Student: The target is the HipA N-terminal domain-containing protein from Actinomycetes.

Target sequence: MTDLEALRRVRGADVYKAGCLAASITRAKGGGTEFAYLPGYSGDPVASTLPVDAAPVISASGSVPAFFAGLLPEGHRLTVLRRAVKTSVNDELSLLLAVGADAPGDVQVYPSADSS

Starting binder: SKKLLKKSMKEQKEIIEKEFKEILEDPKIKTIDDLYVAMYGVKFELKLDVPEILKKFENSEDKAEFIRNFRKDFEKAFDKGEKEFLKKKAQ

The two are predicted to dock like this:
């Protein structure tokens, strides 16, 4: 049985580019997130808006960077996904973890192994 | 090699199709919302296996193609399951 509700307790996500671990997204205090490339990552950027040599990207309360927000389903499918995750507040990281294999091209998002 | 990639993609497609067929046969799935929740649950479970599968491939092009194919197969199965469910409800 899949417990999508448990994704709200996951502290971070691993971001893969072309099958290689490239970056992480972690929860920040205040309900936001931080996107950062792993130290020493030298592959392609996850997205053109997220250059490899840029400083970490901090997203406000409940949000992920726009590239990742764009990976979420739209319309009624998004509504049902929110109900399945049982989020009463904006929690785009939990939604992204539920559907992260839907990324255009070669980006995948998985729960971090150290998230519990 | 390309033969390993094609075999792996075919096996993954068959797993996805089997899981969605089981959802469509489940009497507890009564509404379109029940269907979507179950399909997202299967997607999440199968996604967790992908990193280990990708270790079979030596180059990033094959890994990327597997990931794109996984997504394509899920979207096809999702759309087909939605259509089949709605057709049954119209009976």
């Amino acid at each position: 049985m899949t417990d999508l509700e448990a994704l709200r307790r996951v502290r971070g996500a691993d971001v893969y580019k072309a099958g290689c671990l490239a970056a992480s997204i972690t929860r920040a205090k205040g309900g936001g997130t931080e996107f950062a490339y792993l130290p020493g990552y030298s592959g392609d950027p996850v997205a053109s808006t997220l250059p490899v040599d840029a400083a970490p990207v901090i997203s406000a309360s409940g949000s992920v960077p726009a590239f990742f927000a764009g990976l979420l389903p739209e319309g009624h499918r998004l509504t049902v996904l929110r109900r399945a995750v049982k989020t009463s507040v904006n929690d785009e990281l939990s939604l992204l973890l539920a559907v992260g294999a839907d990324a255009p091209g070669d980006v995948q998002v998985y729960p971090s192994a150290d998230s519990s | 090699s390309k033969k390993l990639l094609k075999k792996s993609m075919k096996e993954q497609k068959e797993i996805i199709e089997k899981e969605f067929k089981e959802i469509l046969e489940d009497p507890k799935i009564k509404t379109i919302d029940d269907l979507y929740v179950a399909m997202y649950g299967v997607k999440f479970e199968l996604k967790l296996d992908v990193p280990e599968i990708l270790k079979k491939f030596e180059n990033s092009e094959d890994k990327a193609e597997f990931i794109r194919n996984f997504r394509k197969d899920f979207e096809k199965a999702f759309d087909k399951g939605e259509k089949e469910f709605l057709k049954k409800k119209a009976q």

Tutor: Every structure and binding outcome here comes from a model's prediction, with nothing measured in an assay.

Student: What does the first step, Val37→Tyr in the binder's second helix, do?

Tutor: The model cannot place the starting binder reliably, so Val37 has no clear partner. Predicted affinity stays about level, the placement remains uncertain, and the starting design stays the incumbent.

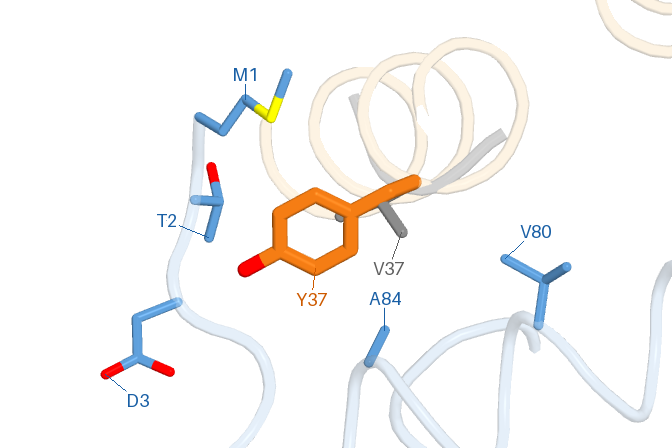
Val37→Tyr with target Met1, Thr2, Asp3, Val80 and Ala84, showing the old side chain in gray, the new in orange and target residues in blue. Dashes in these pictures mark polar contacts in a single prediction; the description keeps to bonds found in a majority of the models.

Student: And Pro51→Ser, further along that helix?

Tutor: Pro51 has no dependable contacts either. The replacement is predicted to leave binding much as it is, and we keep proline. Serine restores a backbone NH, but the binder still doesn't settle.

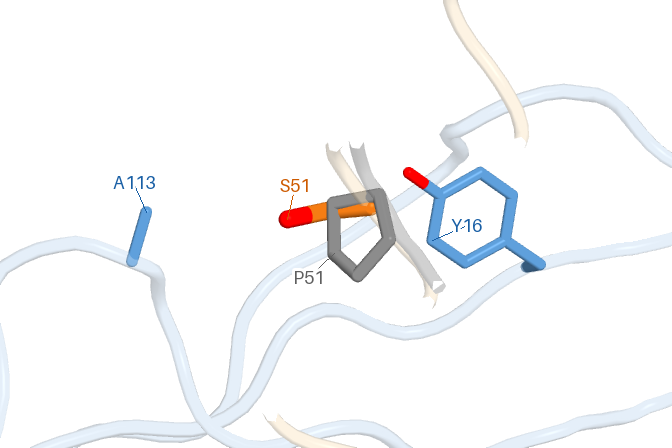
Pro51→Ser with target Tyr16 and Ala113, the old binder overlaid on the new pose.

Student: What about Asp33→Trp + Glu82→Asp, in the second and third helices?

Tutor: Neither original residue has a known partner. The pair is predicted to diminish binding and is dropped. The position is too uncertain for contacts to explain why.

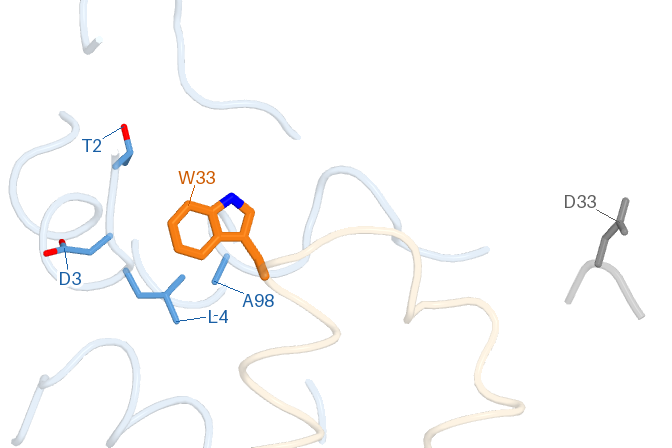
Asp33→Trp with target Thr2, Asp3, Leu4 and Ala98, the old binder overlaid on the new pose.

Student: And Glu82→Asp alone?

Tutor: From the same unsettled start, predicted affinity decreases, so glutamate stays. Aspartate is shorter and less suited to helices, which may matter. This replacement could account for the previous loss, leaving Trp33's effect unknown.

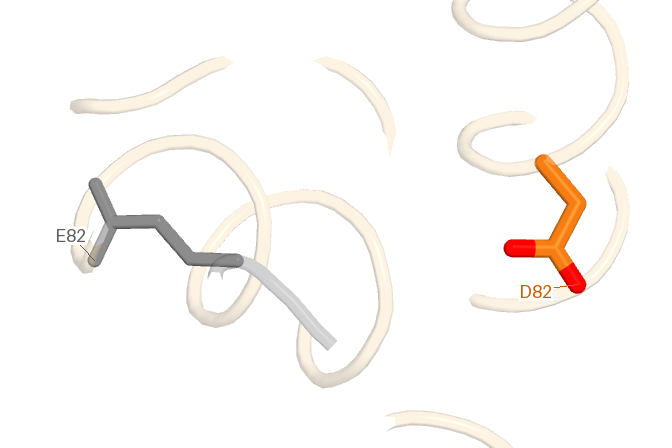
Glu82→Asp, the old binder overlaid on the new pose, with no target residue near enough to draw.

Student: How does Pro51→Arg fare?

Tutor: Again the proline has no defined contact. Arginine is predicted to boost binding, giving a new incumbent. The binder now has a credible position, with Arg51 against the target's Tyr110. Since serine made no difference, the long side chain probably matters beyond merely removing proline.

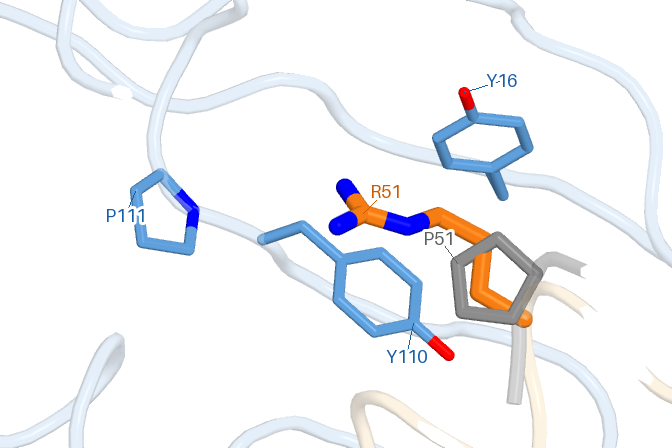
Pro51→Arg with target Tyr16, Tyr110 and Pro111.

Student: Next, Tyr40→Phe + Arg71→Lys?

Tutor: The binder's Tyr40 rests on target Leu81 and Val99, and its Arg71, in the third helix, on target Asp102. Predicted affinity increases, and both replacements are kept. Phe40 adds target Arg77 and Val80, while Lys71 hydrogen-bonds to the target backbone at Ala101, Ala103, Gly105 and Val107. Plausibly the greasy patch prefers a ring without a hydroxyl, and the loop's carbonyls suit a compact ammonium group, but their shares can't be separated.

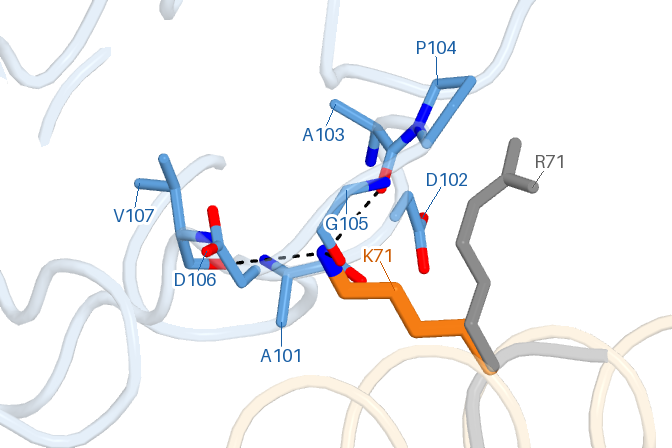
Arg71→Lys with the target segment from Ala101 to Val107.

Student: What happens with Ala64→Trp in the third helix?

Tutor: Ala64 sits against the target's Ala18 and Asp106. Tryptophan is predicted to diminish binding and isn't retained. It reaches target Gly105 and hydrogen-bonds to Asp106, but the binder's Lys47, Arg51 and Ile67 lose contacts with target Tyr110, Tyr16 and Asp106, respectively. The bulky ring may gain locally at its neighbours' expense.

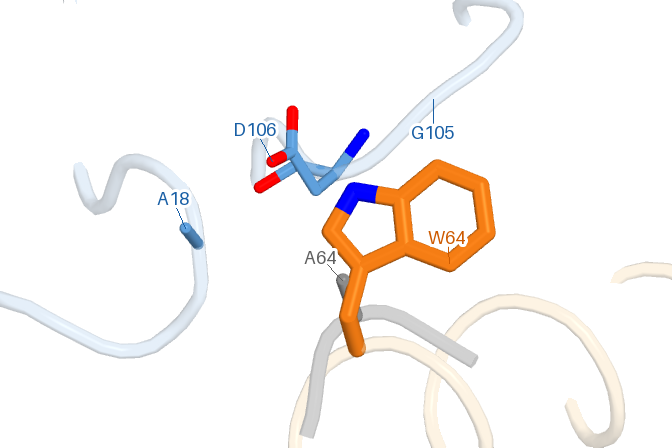
Ala64→Trp with target Ala18, Gly105 and Asp106.

Student: And Phe40→Lys + Leu54→Glu?

Tutor: Phe40 lies among target Arg77, Val80, Leu81 and Val99, while Leu54, in the same binder helix, grazes target Gly19. Predicted affinity decreases sharply, the binder loses its defined position, and the incumbent stands. I suspect the charge placed in a hydrophobic patch beside an arginine, though Glu54 may contribute.

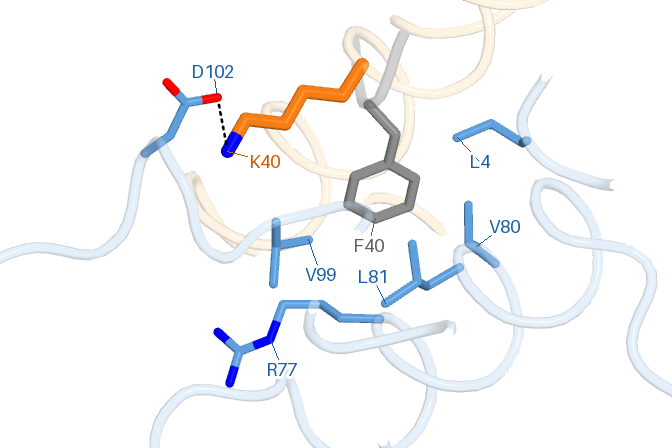
Phe40→Lys with target Leu4, Arg77, Val80, Leu81, Val99 and Asp102.

Student: What about Lys63→Ser?

Tutor: Lys63, in the third helix, leans on the target's Gly19. Serine is predicted to boost binding and joins the incumbent. It only brushes target Ala18 and Gly19, so the contacts offer little explanation.

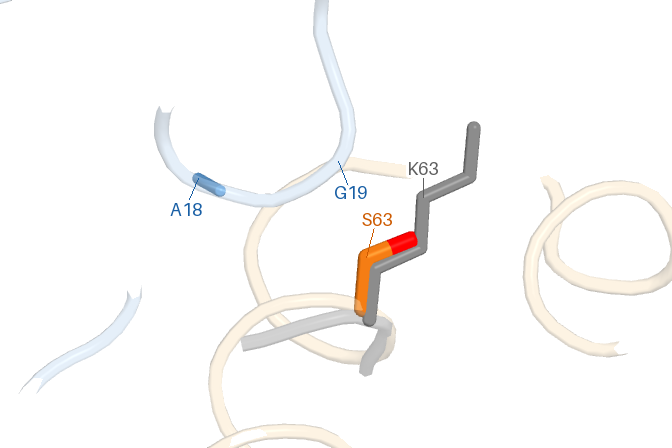
Lys63→Ser with target Ala18 and Gly19.

Student: And Lys43→Asn, in the second helix?

Tutor: Lys43 touches target Val99 and forms a salt bridge with Asp102. Predicted affinity increases, so asparagine is adopted. It keeps Val99 and hydrogen-bonds to the target backbone at Ala101, while the binder's Lys47 and Phe70 gain contacts with the same stretch. A neutral amide may fit this loop well enough to outweigh the salt bridge.

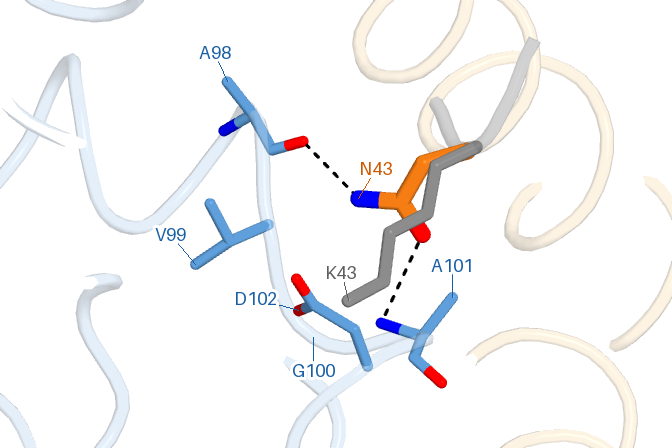
Lys43→Asn with the target segment from Ala98 to Asp102.

Student: What does Phe44→Tyr + Ala64→Trp do?

Tutor: The binder's Phe44 contacts target Thr2, Leu7, Leu97 and Pro111, and Ala64 still meets Ala18 and Asp106. Together the replacements are predicted to boost binding, and both carry forward. Tyr44 keeps those partners except Thr2, Trp64 keeps alanine's, and Phe40 gains target Leu4 and Ala98. Tryptophan alone was unfavorable in an earlier background, so either tyrosine or the intervening changes may make the difference.

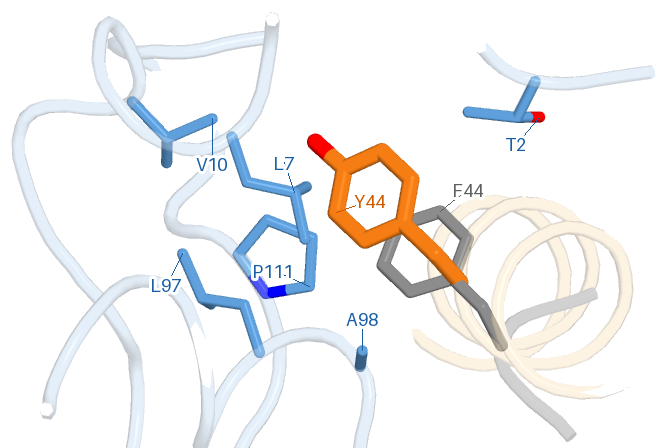
Phe44→Tyr with target Thr2, Leu7, Val10, Leu97, Ala98 and Pro111.

Student: How about Glu14→Lys + Lys47→Ala + Leu48→Lys + Ser63→Arg?

Tutor: Glu14, in the first helix, has no lasting target contact. Lys47 hydrogen-bonds to the target backbone at Leu96, Leu97, Val99 and Val109, Leu48 touches target Pro111, and Ser63 touches target Gly19. Predicted affinity increases, and this becomes the incumbent. Ala47 and Lys48 both meet Pro111, Arg63 hydrogen-bonds to Gly19's backbone, and Lys14 stays out of contact. Shedding a lysine that is costly to bury might offset its lost bonds, but no single replacement can be credited.

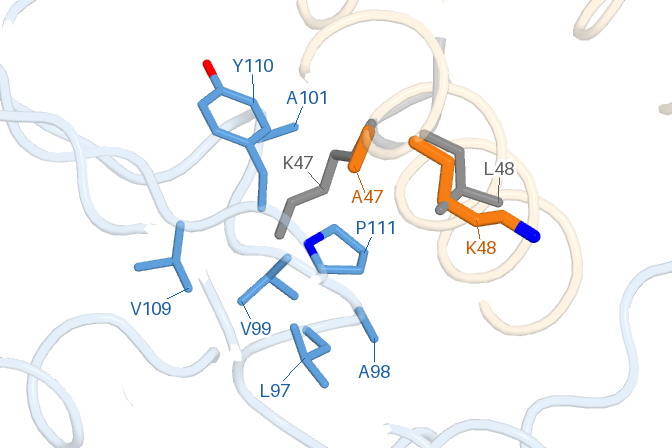
Lys47→Ala + Leu48→Lys with target Leu97, Ala98, Val99, Ala101, Val109, Tyr110 and Pro111.

Student: And Lys71→Phe?

Tutor: Lys71 hydrogen-bonds to the backbone of target Ala103 and Gly105. Phenylalanine is predicted to diminish binding greatly and is rejected. It finds no stable partner, the binder shifts, and its Asp33 and Tyr36 lose contacts with the target helix around Arg77. A ring that cannot donate hydrogen bonds probably removes an anchor.

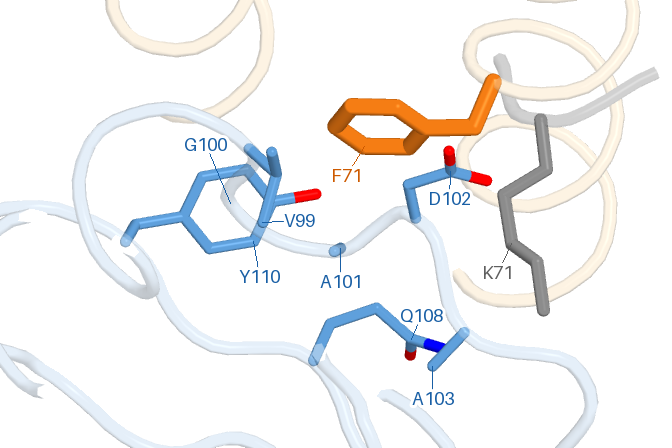
Lys71→Phe with target Val99 through Ala103, Gln108 and Tyr110.

Student: What about Asp26→Glu + Tyr36→Phe + Ala47→Val + Phe78→Leu?

Tutor: Asp26, in a binder loop, skims target Met1. Tyr36 contacts target Arg77 and Val80, Ala47 meets Pro111, and Phe78 lies against Arg77. Predicted affinity decreases steeply, no reliable placement remains, and the set is discarded. Valine might crowd Pro111, or Arg77 might miss the ring at binder position 78, but the cause is unresolved.

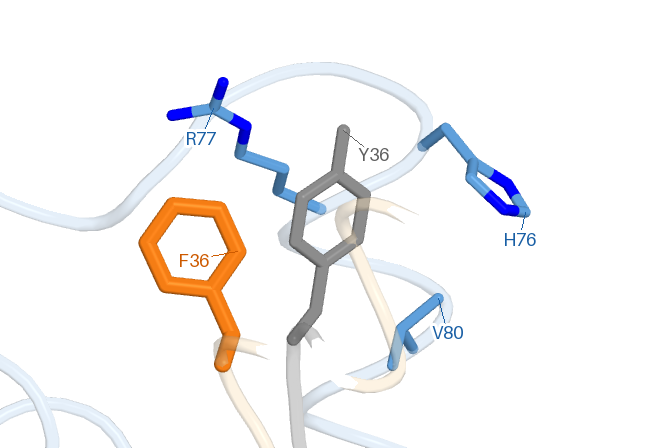
Tyr36→Phe with target His76, Arg77 and Val80, the variant overlaid on the earlier design's pose.

Student: And Glu45→Asp?

Tutor: Glu45, in the second helix, hydrogen-bonds to the target's Thr2. Predicted affinity hardly moves, and glutamate stays. Aspartate also bonds to Thr2, including its backbone, so either acid seems able to serve.

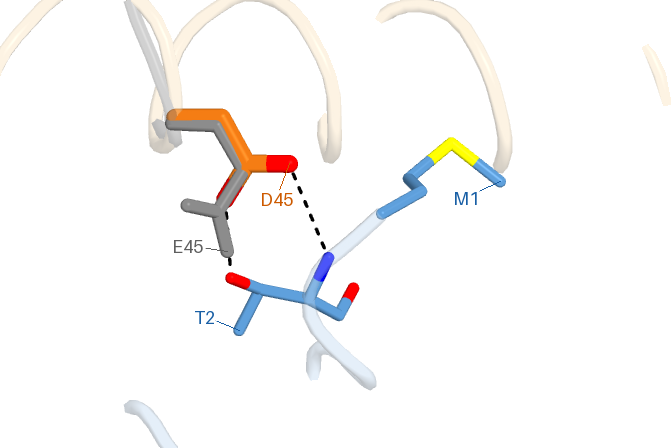
Glu45→Asp with target Met1 and Thr2.

Student: What does Asn43→Gln do?

Tutor: Asn43 now rests against target Ala98 and Val99. Binding is predicted to be about the same, so the incumbent holds. Glutamine keeps both partners and bonds to Val99's backbone, while some contacts elsewhere slip. The loop appears to accept either amide.

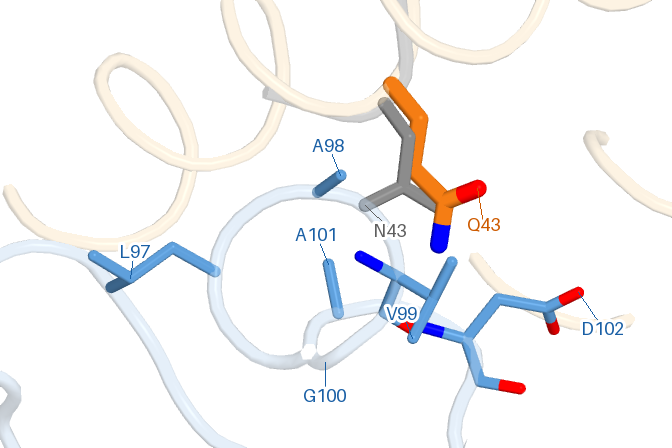
Asn43→Gln with the target segment from Leu97 to Asp102.

Student: And Tyr36→Ser + Phe70→Trp?

Tutor: Tyr36 lies on target Arg77 and Val80, and Phe70 on target Ala101. Predicted affinity is essentially unchanged, and neither replacement is kept. Ser36 only just reaches Val80, while Trp70 stays on Ala101. The ring at binder position 36 may be dispensable, unless tryptophan compensates.

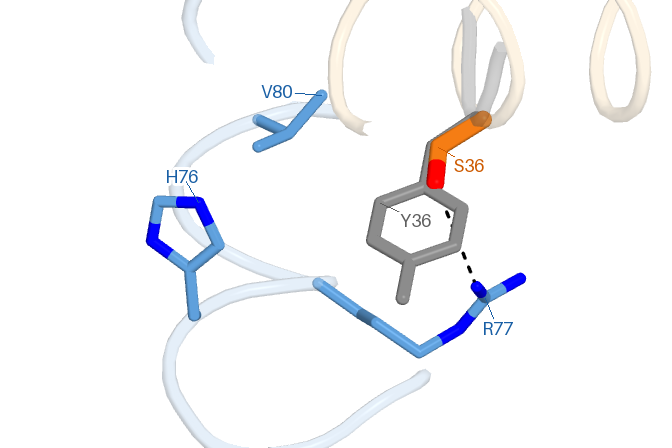
Tyr36→Ser with target His76, Arg77 and Val80.

Student: Which design comes out best?

Tutor: The incumbent from step twelve, with a confidently modelled interface and far higher predicted affinity than the start. It carries Glu14→Lys + Tyr40→Phe + Lys43→Asn + Phe44→Tyr + Lys47→Ala + Leu48→Lys + Pro51→Arg + Lys63→Arg + Ala64→Trp + Arg71→Lys.

Final binder: SKKLLKKSMKEQKKIIEKEFKEILEDPKIKTIDDLYVAMFGVNYELAKDVREILKKFENSEDRWEFIRNFKKDFEKAFDKGEKEFLKKKAQ

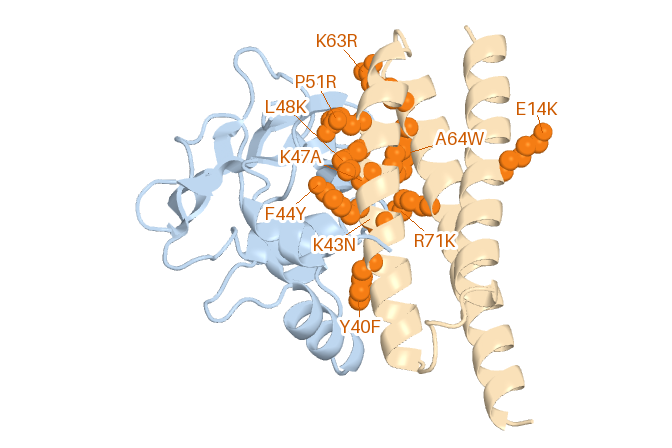
The final complex, with the target pale blue, the binder pale orange and side chains that differ from the start as orange spheres.

Student: So what does this target want from a binder?

Tutor: The predictions favor an interface built on the binder's second and third helices. They favor a hydrophobic ring at binder position 40, among target Leu4, Leu81 and Val99, and an aromatic at 44, against Leu7, Val10 and Pro111. Lysine at 71 supplies hydrogen bonds to the backbone of the target's Ala103 and Gly105, and arginine at 51 ends up bonding to the backbone of Pro111 and Ser112.

Around these, they favor a neutral amide at 43 and accept either acid at 45. Glutamate at 82 forms a salt bridge with target Arg77 in the final model. Alanine at 47, arginine at 63 and tryptophan at 64 are supported only in combination.

They argue against phenylalanine at 71 and, from the uncertain starting placement, aspartate at 82. More tentatively, they disfavor a charge at 40 and added bulk that costs neighbouring residues their contacts.